The starting design is a nanobody modelled against a DUF3870 domain-containing protein from Actinomycetes. All structures and mutational effects described here are computed predictions, not measurements.

Target sequence: MYGDDRIQQVLRNPRVVLVSGYARLPDSVASHSQYQRLGVVLAVDTADGRVVAADTTLLTELARDFFRALVEGESVTEDVAELVRRVQTRYAGQSGAALTTALRRCLETYVQLREGDQLPADPGVGQEARP

Starting nanobody sequence: QVQLQESGGGLVQAGGSLRLSCAKSGRTKMIVTMGWFRQAPGKEREFVAAIGLLLETTNYADSVKGRFTILRDKGMNTAYLQMNSLEPEDTAVYYCAASTRLRPRSDSYNFWGQGTQVTVSS

Modelled complex:
């Protein structure tokens, strides 16, 4: 249950969008499920691309707080490679690859939203395709 | 400003291979796509290959599919074009390009390198 005043302030701001991405956890991580998904959510202020809140489905509060510390306040529009690299290098262990994959999916979703209110425009030639 | 630097061009015999590199540097905005184009003498610049940096989604021109492979480094700062089974028709100046858009059209690449010559002799 989310009783955090910070979360409620984020939800009320109409500029903020919530984006998510998921990745499969390795079977060797804490869960006995055949597979379990690791989720990343980012609340992004669309005015400047800053992450105003972040969360994950990591099992421990320390791991979730650490992820938040790495990404909150950072801009997804200034250097996306650096943001991904930071998580990749600072979060070691069996969940790290899944965490960075979920983050990358989260960021692709944001890029799609930034490109417009709808799917990408009509394709030109080469690698571009019609939606 | 974003800067793109190509390397790896040169002269190669037909049937041979080359690997081009393109490093991006400078104030790299949210660049999420890198690609390669080429221009042969007297022809229009044409799309060769592109890679999405976040999820490594690739796309190729039909003329190079199966012979060329686009890759990127783990740090998402360098794109590579592995060119195998080269033919004289592959002779061109190869340009690296980058975009802030996913799956950009050819006219939506914001940044361009200076080009590197690839010459395939028979």
């Amino acid at each position: 249950m989310y009783g955090d005043d910070r979360i409620q302030q984020v939800l009320r701001n109409p500029r903020v969008v919530l984006v998510s991405g998921y990745a499969r956890l390795p079977d060797s991580v804490a869960s006995h499920s055949q597979y379990q998904r690791l989720g990343v959510v980012l609340a992004v202020d669309t005015a400047d691309g800053r992450v105003v809140a972040a969360d994950t489905t990591l099992l421990t509060e320390l791991a979730r707080d650490f992820f938040r510390a790495l990404v909150e306040g950072e801009s997804v529009t200034e250097d996306v490679a650096e943001l991904v690299r930071r998580v990749q290098t600072r979060y070691a262990g069996q969940s790290g690859a899944a965490l960075t994959t979920a983050l990358r999916r989260c960021l692709e979703t944001y890029v799609q939203l930034r490109e417009g209110d709808q799917l990408p425009a009509d394709p030109g030639v080469g690698q571009e395709a019609r939606p | 400003q974003v800067q793109l630097q190509e390397s790896g061009g040169g002269l190669v015999q037909a049937g041979g291979s080359l690997r081009l590199s393109c490093a991006k540097s400078g104030r790299t905005k949210m660049i999420v796509t890198m690609g390669w184009f080429r221009q042969a003498p007297g022809k229009e610049r044409e799309f060769v290959a592109a890679i999405g940096l976040l999820l490594e989604t690739t796309n190729y021109a039909d003329s190079v599919k199966g012979r060329f492979t686009i890759l990127r480094d783990k740090g998402m700062n360098t794109a590579y074009l592995q060119m195998n089974s080269l033919e004289p028709e592959d002779t061109a100046v190869y340009y690296c390009a980058a975009s802030t858009r996913l799956r950009p059209r050819s006219d939506s690449y914001n940044f361009w390198g200076q080009g590197t010559q690839v010459t395939v002799s028979s």

Residues are numbered sequentially along each chain, not by an antibody scheme. All three binding loops reach the target. In CDR1, Met30 lies against target Val76, Thr77, Val80 and Val111, and Val32 also meets Val111. In CDR2, Leu54 and Leu55 cover the helical target residues Arg104, Arg105, Leu107 and Glu108. In CDR3, Thr100, Arg101 and Leu102 follow the target from Glu108 to Glu115. From the framework, Met76 rests on target Ala81 and Val84, while Arg72 sits near the like charge of target Arg104.

## Variant 1: positions 30, 54 and 105

The binder mutations p.Met30Tyr, p.Leu54Tyr and p.Arg105Asn are together computed to be unfavorable, so the starting design remains the parent. The nanobody adopts a different pose. Tyr30 touches target Val111 and Arg114 but loses methionine's backbone hydrogen bond to Thr77, while Tyr54 reaches target Val80 and forms a backbone hydrogen bond with Arg104. Binder position 105 makes no steady contact in either form. The rings may be too bulky for the original arrangement.

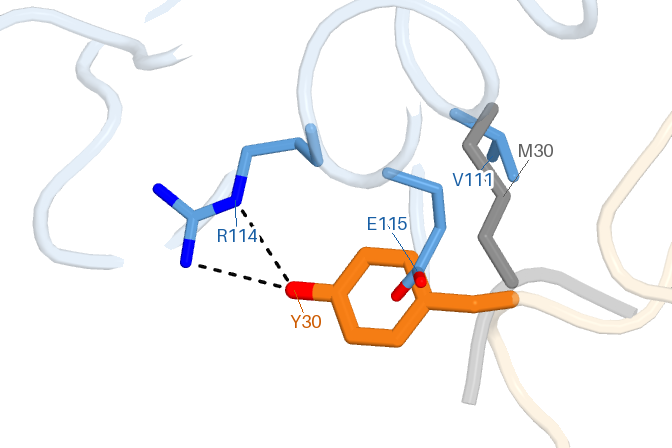
The p.Met30Tyr site with the parent laid onto the new pose: old side chain gray, new one orange, and target Val111, Arg114 and Glu115 blue. Each close-up shows one of several predicted models, with close polar atoms joined by dashes; the discussion ignores those that don't recur across predictions.

## Variant 2: positions 55 and 100

Combining p.Leu55Arg with p.Thr100Lys is predicted to weaken binding greatly. In the parent, Leu55 lies against target Arg104, Arg105 and Glu108, and Thr100 makes a backbone hydrogen bond to target Arg114. The variant cannot be placed reliably, so its contacts are unknown, but both new positive charges would lie near target arginines and might be repelled.

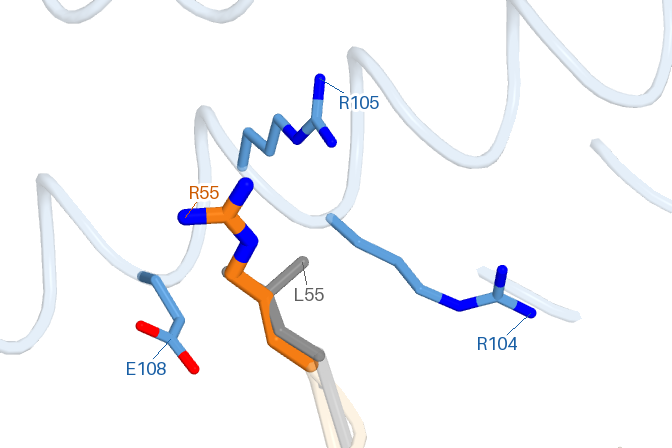
The p.Leu55Arg site, laid onto the parent's pose, with target Arg104, Arg105 and Glu108.

## Variant 3: positions 28 and 106

With p.Thr28Ala and p.Ser106Arg, the nanobody is a better predicted binder and becomes the parent. Residue 28 only grazes target Glu78 and Asp79, as threonine or alanine, and residue 106 has no lasting target contact before or after. The contacts do not explain the gain.

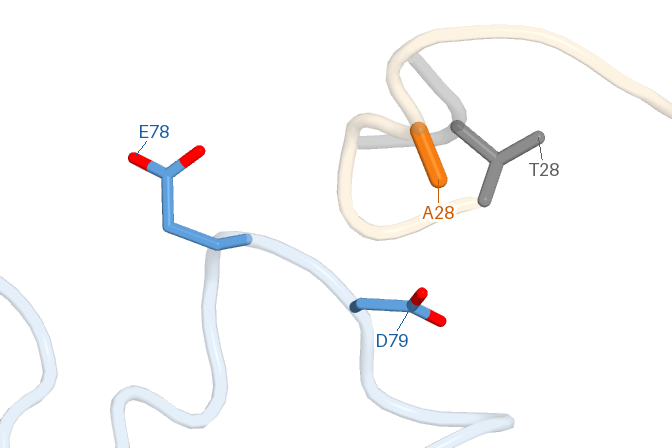
The p.Thr28Ala site beside target Glu78 and Asp79.

## Variant 4: positions 28 and 102

The pair p.Ala28Leu and p.Leu102Tyr is computed to be strongly unfavorable. The parent's Leu102 fits among target Glu108, Val111, Gln112 and Glu115, whereas Ala28 sits at the edge of the interface. No dependable pose emerges for the variant. Both side chains grow, so crowding at either site is plausible.

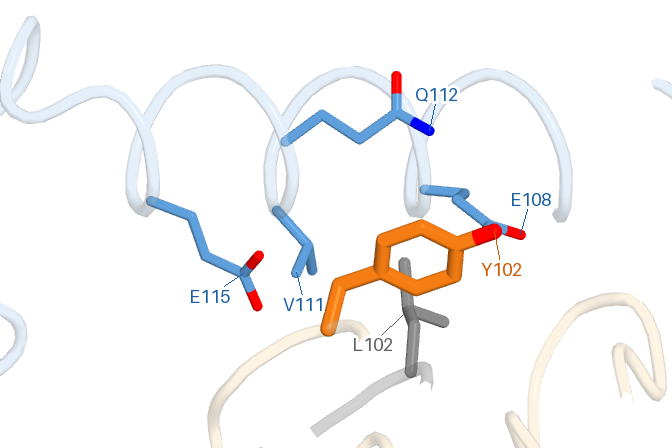
The p.Leu102Tyr site with target Glu108, Val111, Gln112 and Glu115.

## Variant 5: positions 30 and 108

Introducing p.Met30Gly and p.Ser108Asp is predicted to strengthen binding, and both pass into the new parent. Gly30 gives up methionine's hydrophobic contacts, and its backbone hydrogen bond moves from target Thr77 to Glu78. Binder Gly75 gains a backbone hydrogen bond to target Arg85, while binder residue 108 still has no steady contact. Glycine's flexibility may let the two main chains pair more comfortably, although its effect is not separated from the aspartate's.

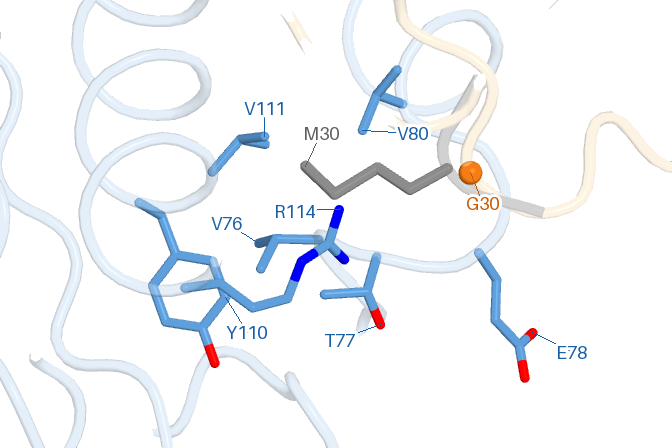
The p.Met30Gly site with target Val76, Thr77, Glu78, Val80 and Val111.

## Variant 6: positions 30, 100 and 101

The variant carrying p.Gly30Phe, p.Thr100Ser and p.Arg101Ser is a much poorer predicted binder. Phe30 meets target Thr77, Val111 and Arg114 but lacks glycine's backbone bond to Glu78. Ser100 loses the hydrogen bond to target Arg114, and Ser101 only brushes target Glu115. New aromatic contact apparently cannot make up for looser attachment of two loops.

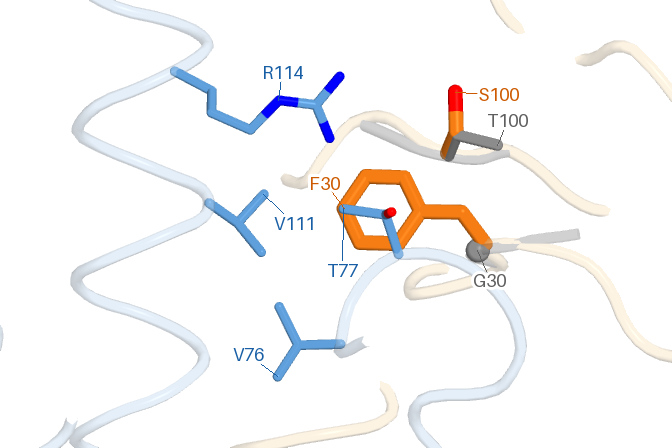
The p.Gly30Phe and p.Thr100Ser sites, with the parent laid onto the new pose, near target Val76, Thr77, Val111 and Arg114.

## Variant 7: positions 54 and 102

Together, p.Leu54Val and p.Leu102Gln are predicted to weaken binding sharply. The parent's Leu54 contacts target Val80, Arg104, Leu107 and Glu108, and its Leu102 covers target Val111. The variant's placement is uncertain. Valine has less reach and glutamine is more polar, so either could erode hydrophobic packing.

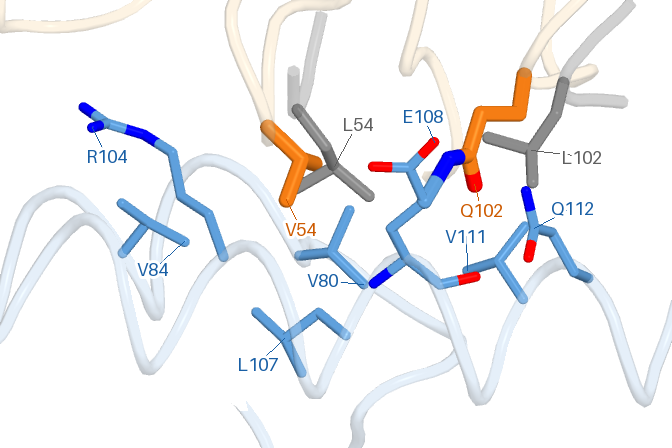
The p.Leu54Val and p.Leu102Gln sites with target Val80, Arg104, Leu107, Glu108, Val111 and Gln112.

## Variant 8: positions 27 and 103

The computed effect of p.Arg27Tyr with p.Arg103Gly is strongly unfavorable. In the parent, Arg27 has no steady partner and Arg103 only skims target Glu108 and Gln112, yet the variant has no reliable pose. Direct contacts explain little here. The arginines may provide longer-range attraction to acidic target residues, or glycine may loosen CDR3.

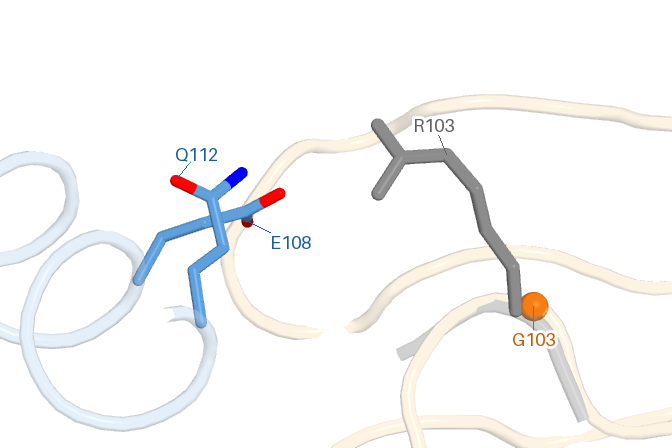
The p.Arg103Gly site, laid onto the parent's pose, with target Glu108 and Gln112.

## Variant 9: positions 30 and 100

Pairing p.Gly30Val with p.Thr100Ser yields a far poorer predicted binder. Both positions keep their backbone hydrogen bonds, and Val30 adds packing against target Thr77, Glu78 and Val80. The losses lie elsewhere: binder Ala28 leaves target Asp79, on which it rests in this parent, and binder Gly75 loses its bond to target Arg85. A branched side chain at position 30 may disturb how the nanobody is seated.

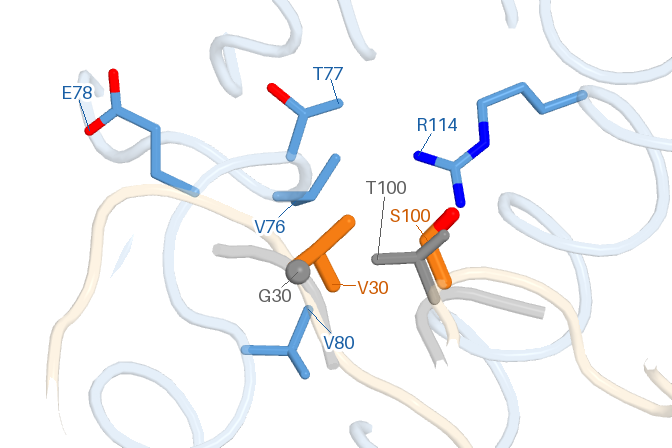
The p.Gly30Val and p.Thr100Ser sites with target Thr77, Glu78, Val80 and Arg114.

## Variant 10: positions 55 and 101

The mutations p.Leu55Ala and p.Arg101Ser are predicted to weaken binding substantially. The pose shifts, and where Leu55 spans target Arg104, Arg105 and Glu108, alanine scarcely reaches Glu108. Ser101 keeps only slight contact with target Glu115. Leucine probably suits this site because even charged target side chains offer nonpolar stems to pack against.

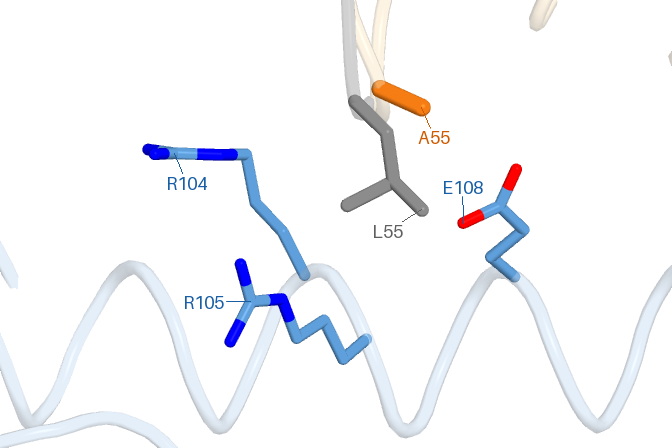
The p.Leu55Ala site with target Arg104, Arg105 and Glu108.

## Variant 11: positions 101 and 102

The combination of p.Arg101Ser and p.Leu102Thr is computed to be roughly neutral, and the parent is retained. Thr102 preserves leucine's packing partners and its backbone bond to target Glu115, and both new residues add hydrogen bonds to that glutamate. Binder Gly75, however, loses its bond to target Arg85. These gains and losses may cancel.

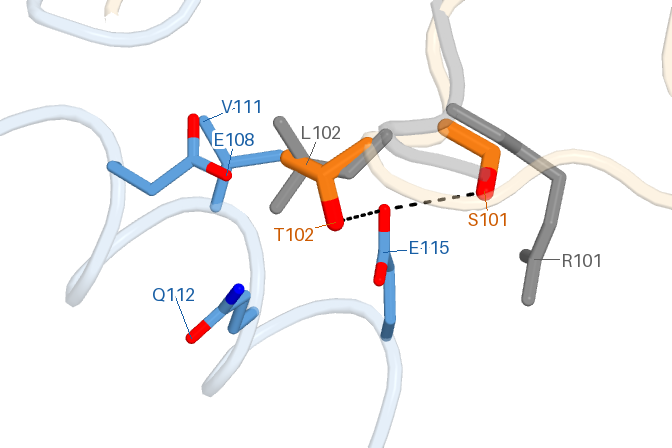
The p.Leu102Thr and p.Arg101Ser sites with target Glu108, Val111, Gln112 and Glu115.

## Variant 12: positions 29, 30 and 55

With p.Lys29His, p.Gly30Arg and p.Leu55Tyr, predicted binding is much weaker. The parent's Lys29 and Gly30 both pair with the backbone of target Glu78, and its Leu55 lies on the target helix. No trustworthy pose shows what replaces these contacts, but added bulk at 30 or 55 could obstruct them.

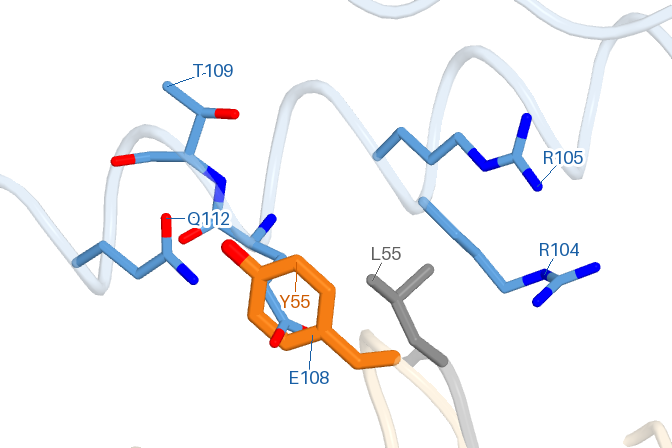
The p.Leu55Tyr site, laid onto the parent's pose, with target Arg104, Arg105, Glu108, Thr109 and Gln112.

## Variant 13: positions 32 and 101

The mutations p.Val32Leu and p.Arg101Lys are computed to be highly unfavorable. Leu32 keeps contact with target Val111 and adds Val80, but Lys101 hardly reaches target Glu115, and binder Ala28 comes off target Asp79. Both mutations preserve chemical class, which suggests that exact size and shape matter at one or both sites.

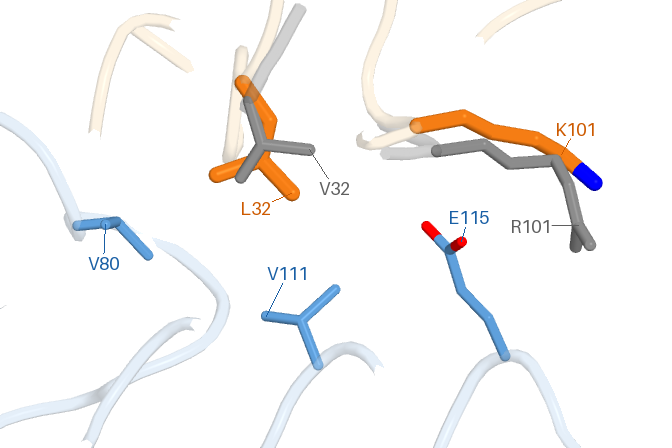
The p.Val32Leu and p.Arg101Lys sites with target Val80, Val111 and Glu115.

## Variant 14: positions 28 and 30

A nanobody bearing p.Ala28Ser and p.Gly30Met is a poorer predicted binder. Met30 recovers its original packing, and its backbone bond returns from target Glu78 to Thr77. Ser28 exchanges alanine's packing on target Asp79 for a faint touch on Glu78. This fits a preference for the glycine arrangement, though serine may share responsibility.

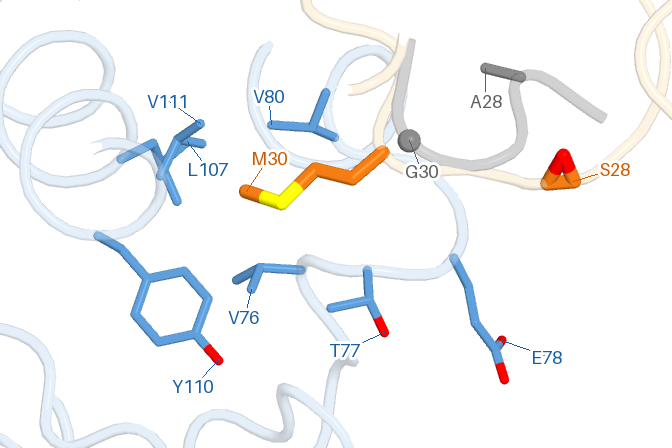
The p.Gly30Met and p.Ala28Ser sites with target Val76, Thr77, Glu78, Val80 and Val111.

## Variant 15: positions 54, 55 and 102

Making p.Leu54Gln, p.Leu55Gln and p.Leu102Arg at once is predicted to weaken binding severely. The parent's three leucines cover the target helix from Arg104 to Glu115, and without them no convincing pose is found. Long polar replacements probably serve the nonpolar patch around target Leu107 and Val111 poorly.

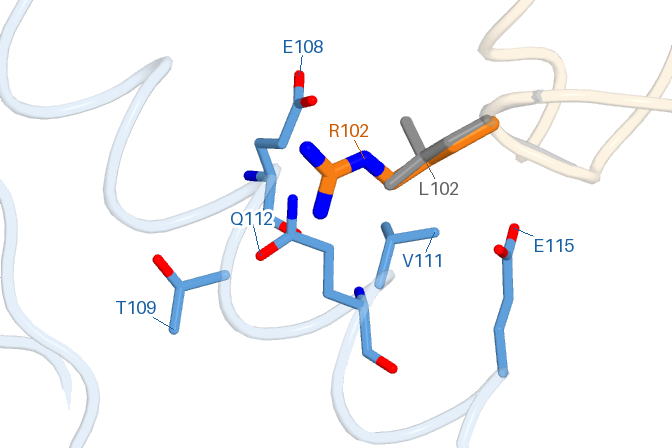
The p.Leu102Arg site, laid onto the parent's pose, with target Glu108, Val111, Gln112 and Glu115.

## Variant 16: positions 30 and 55

The pair p.Gly30Asn and p.Leu55Arg is computed to be markedly unfavorable. Arg55 forms a salt bridge with target Glu108 but leaves target Arg104 and Arg105, and Arg104 instead meets binder Leu53, Lys74 and Met76. Asn30 touches target Thr77, while CDR1 loses its backbone bonds to target Glu78 and its packing on Asp79 and Val111. The salt bridge seems insufficient to offset a displaced CDR1.

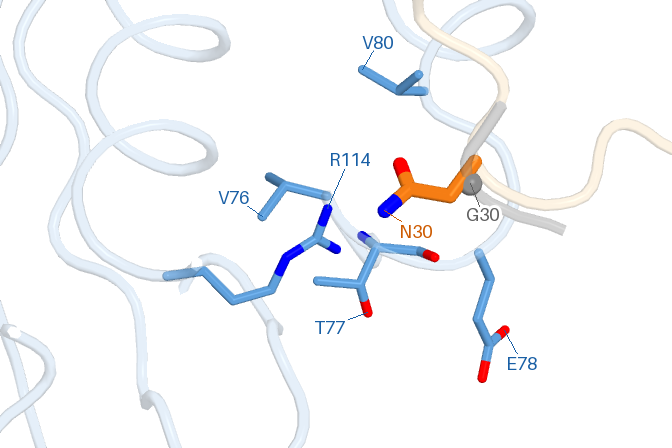
The p.Gly30Asn site with target Val76, Thr77, Glu78, Val80 and Arg114.

## Variant 17: positions 28 and 102

Introducing p.Ala28Phe and p.Leu102Trp gives a much poorer predicted binder. Large rings replace the alanine on target Asp79 and the leucine beside target Val111, and the complex cannot be modelled with confidence. As in variant 4, at least one of these sites appears short of room.

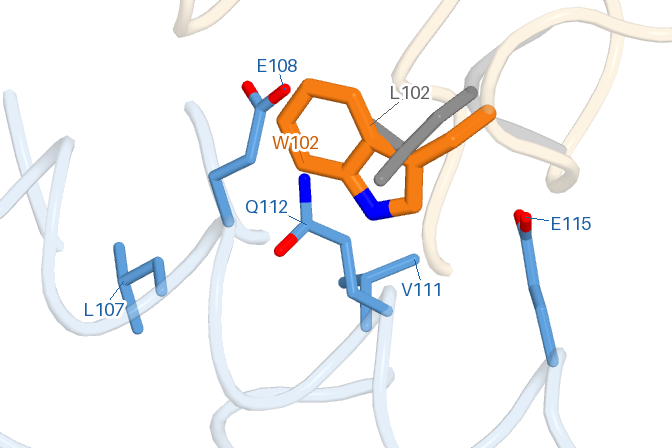
The p.Leu102Trp site with target Leu107, Glu108, Val111, Gln112 and Glu115.

## Variant 18: positions 29, 101 and 102

Together, p.Lys29Asn, p.Arg101Ser and p.Leu102Thr are predicted to strengthen binding, and all three are kept. Ser101 and Thr102 again donate hydrogen bonds to target Glu115, and binder Gly75 again loses its bond to target Arg85. Only p.Lys29Asn distinguishes this from the neutral variant 11, so it supplies the gain in this background. Its own contacts do not show why, since Asn29 loses lysine's backbone bond and merely grazes target Glu78.

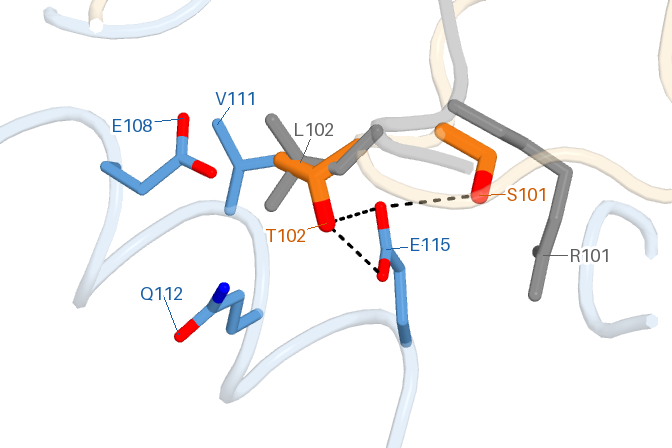
The p.Leu102Thr and p.Arg101Ser sites beside target Glu108, Val111, Gln112 and Glu115.

## The resulting design

Variant 18 is the best design overall, a far better predicted binder than the start, with a confidently modelled interface. It carries p.Thr28Ala, p.Lys29Asn, p.Met30Gly, p.Arg101Ser, p.Leu102Thr, p.Ser106Arg and p.Ser108Asp.

Final nanobody sequence: QVQLQESGGGLVQAGGSLRLSCAKSGRANGIVTMGWFRQAPGKEREFVAAIGLLLETTNYADSVKGRFTILRDKGMNTAYLQMNSLEPEDTAVYYCAASTSTRPRRDDYNFWGQGTQVTVSS

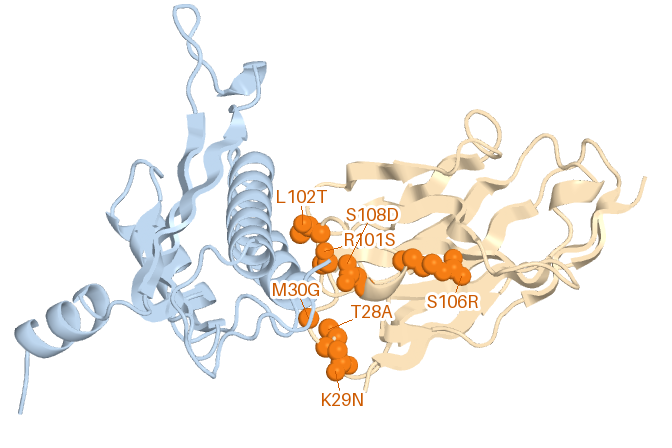
The whole final complex, with the target pale blue, the binder pale orange and side chains that differ from the start as orange spheres.

## What the target wants

At the target loop around Glu78 and Asp79, the predictions favor small binder residues that allow a close approach. Gly30 pairs with the backbone of target Glu78, and Ala28 rests on target Asp79. Beside them in the final design, Arg27 forms a salt bridge with target Glu78, and asparagine is preferred to lysine at position 29.

On the target helices, they favor moderately sized nonpolar side chains. Binder Val32, Leu54 and Met76 converge on target Val80 and between them cover Ala81, Val84, Leu107 and Val111, while binder Leu55 lies across target Arg104, Arg105 and Glu108. Binder position 102 accepts leucine or, alongside Ser101, threonine, which keeps the packing and offers a hydroxyl to target Glu115.

The predictions disfavor variants that enlarge Gly30, replace Leu54 or Leu55, put bulky residues at 28 and 102, or remove Arg27 and Arg103 together. These changes occur only in combinations, so their individual costs remain uncertain. Repeatedly, though, an extra local contact fails to improve predicted binding when CDR1 loses part of its fit against the target loop.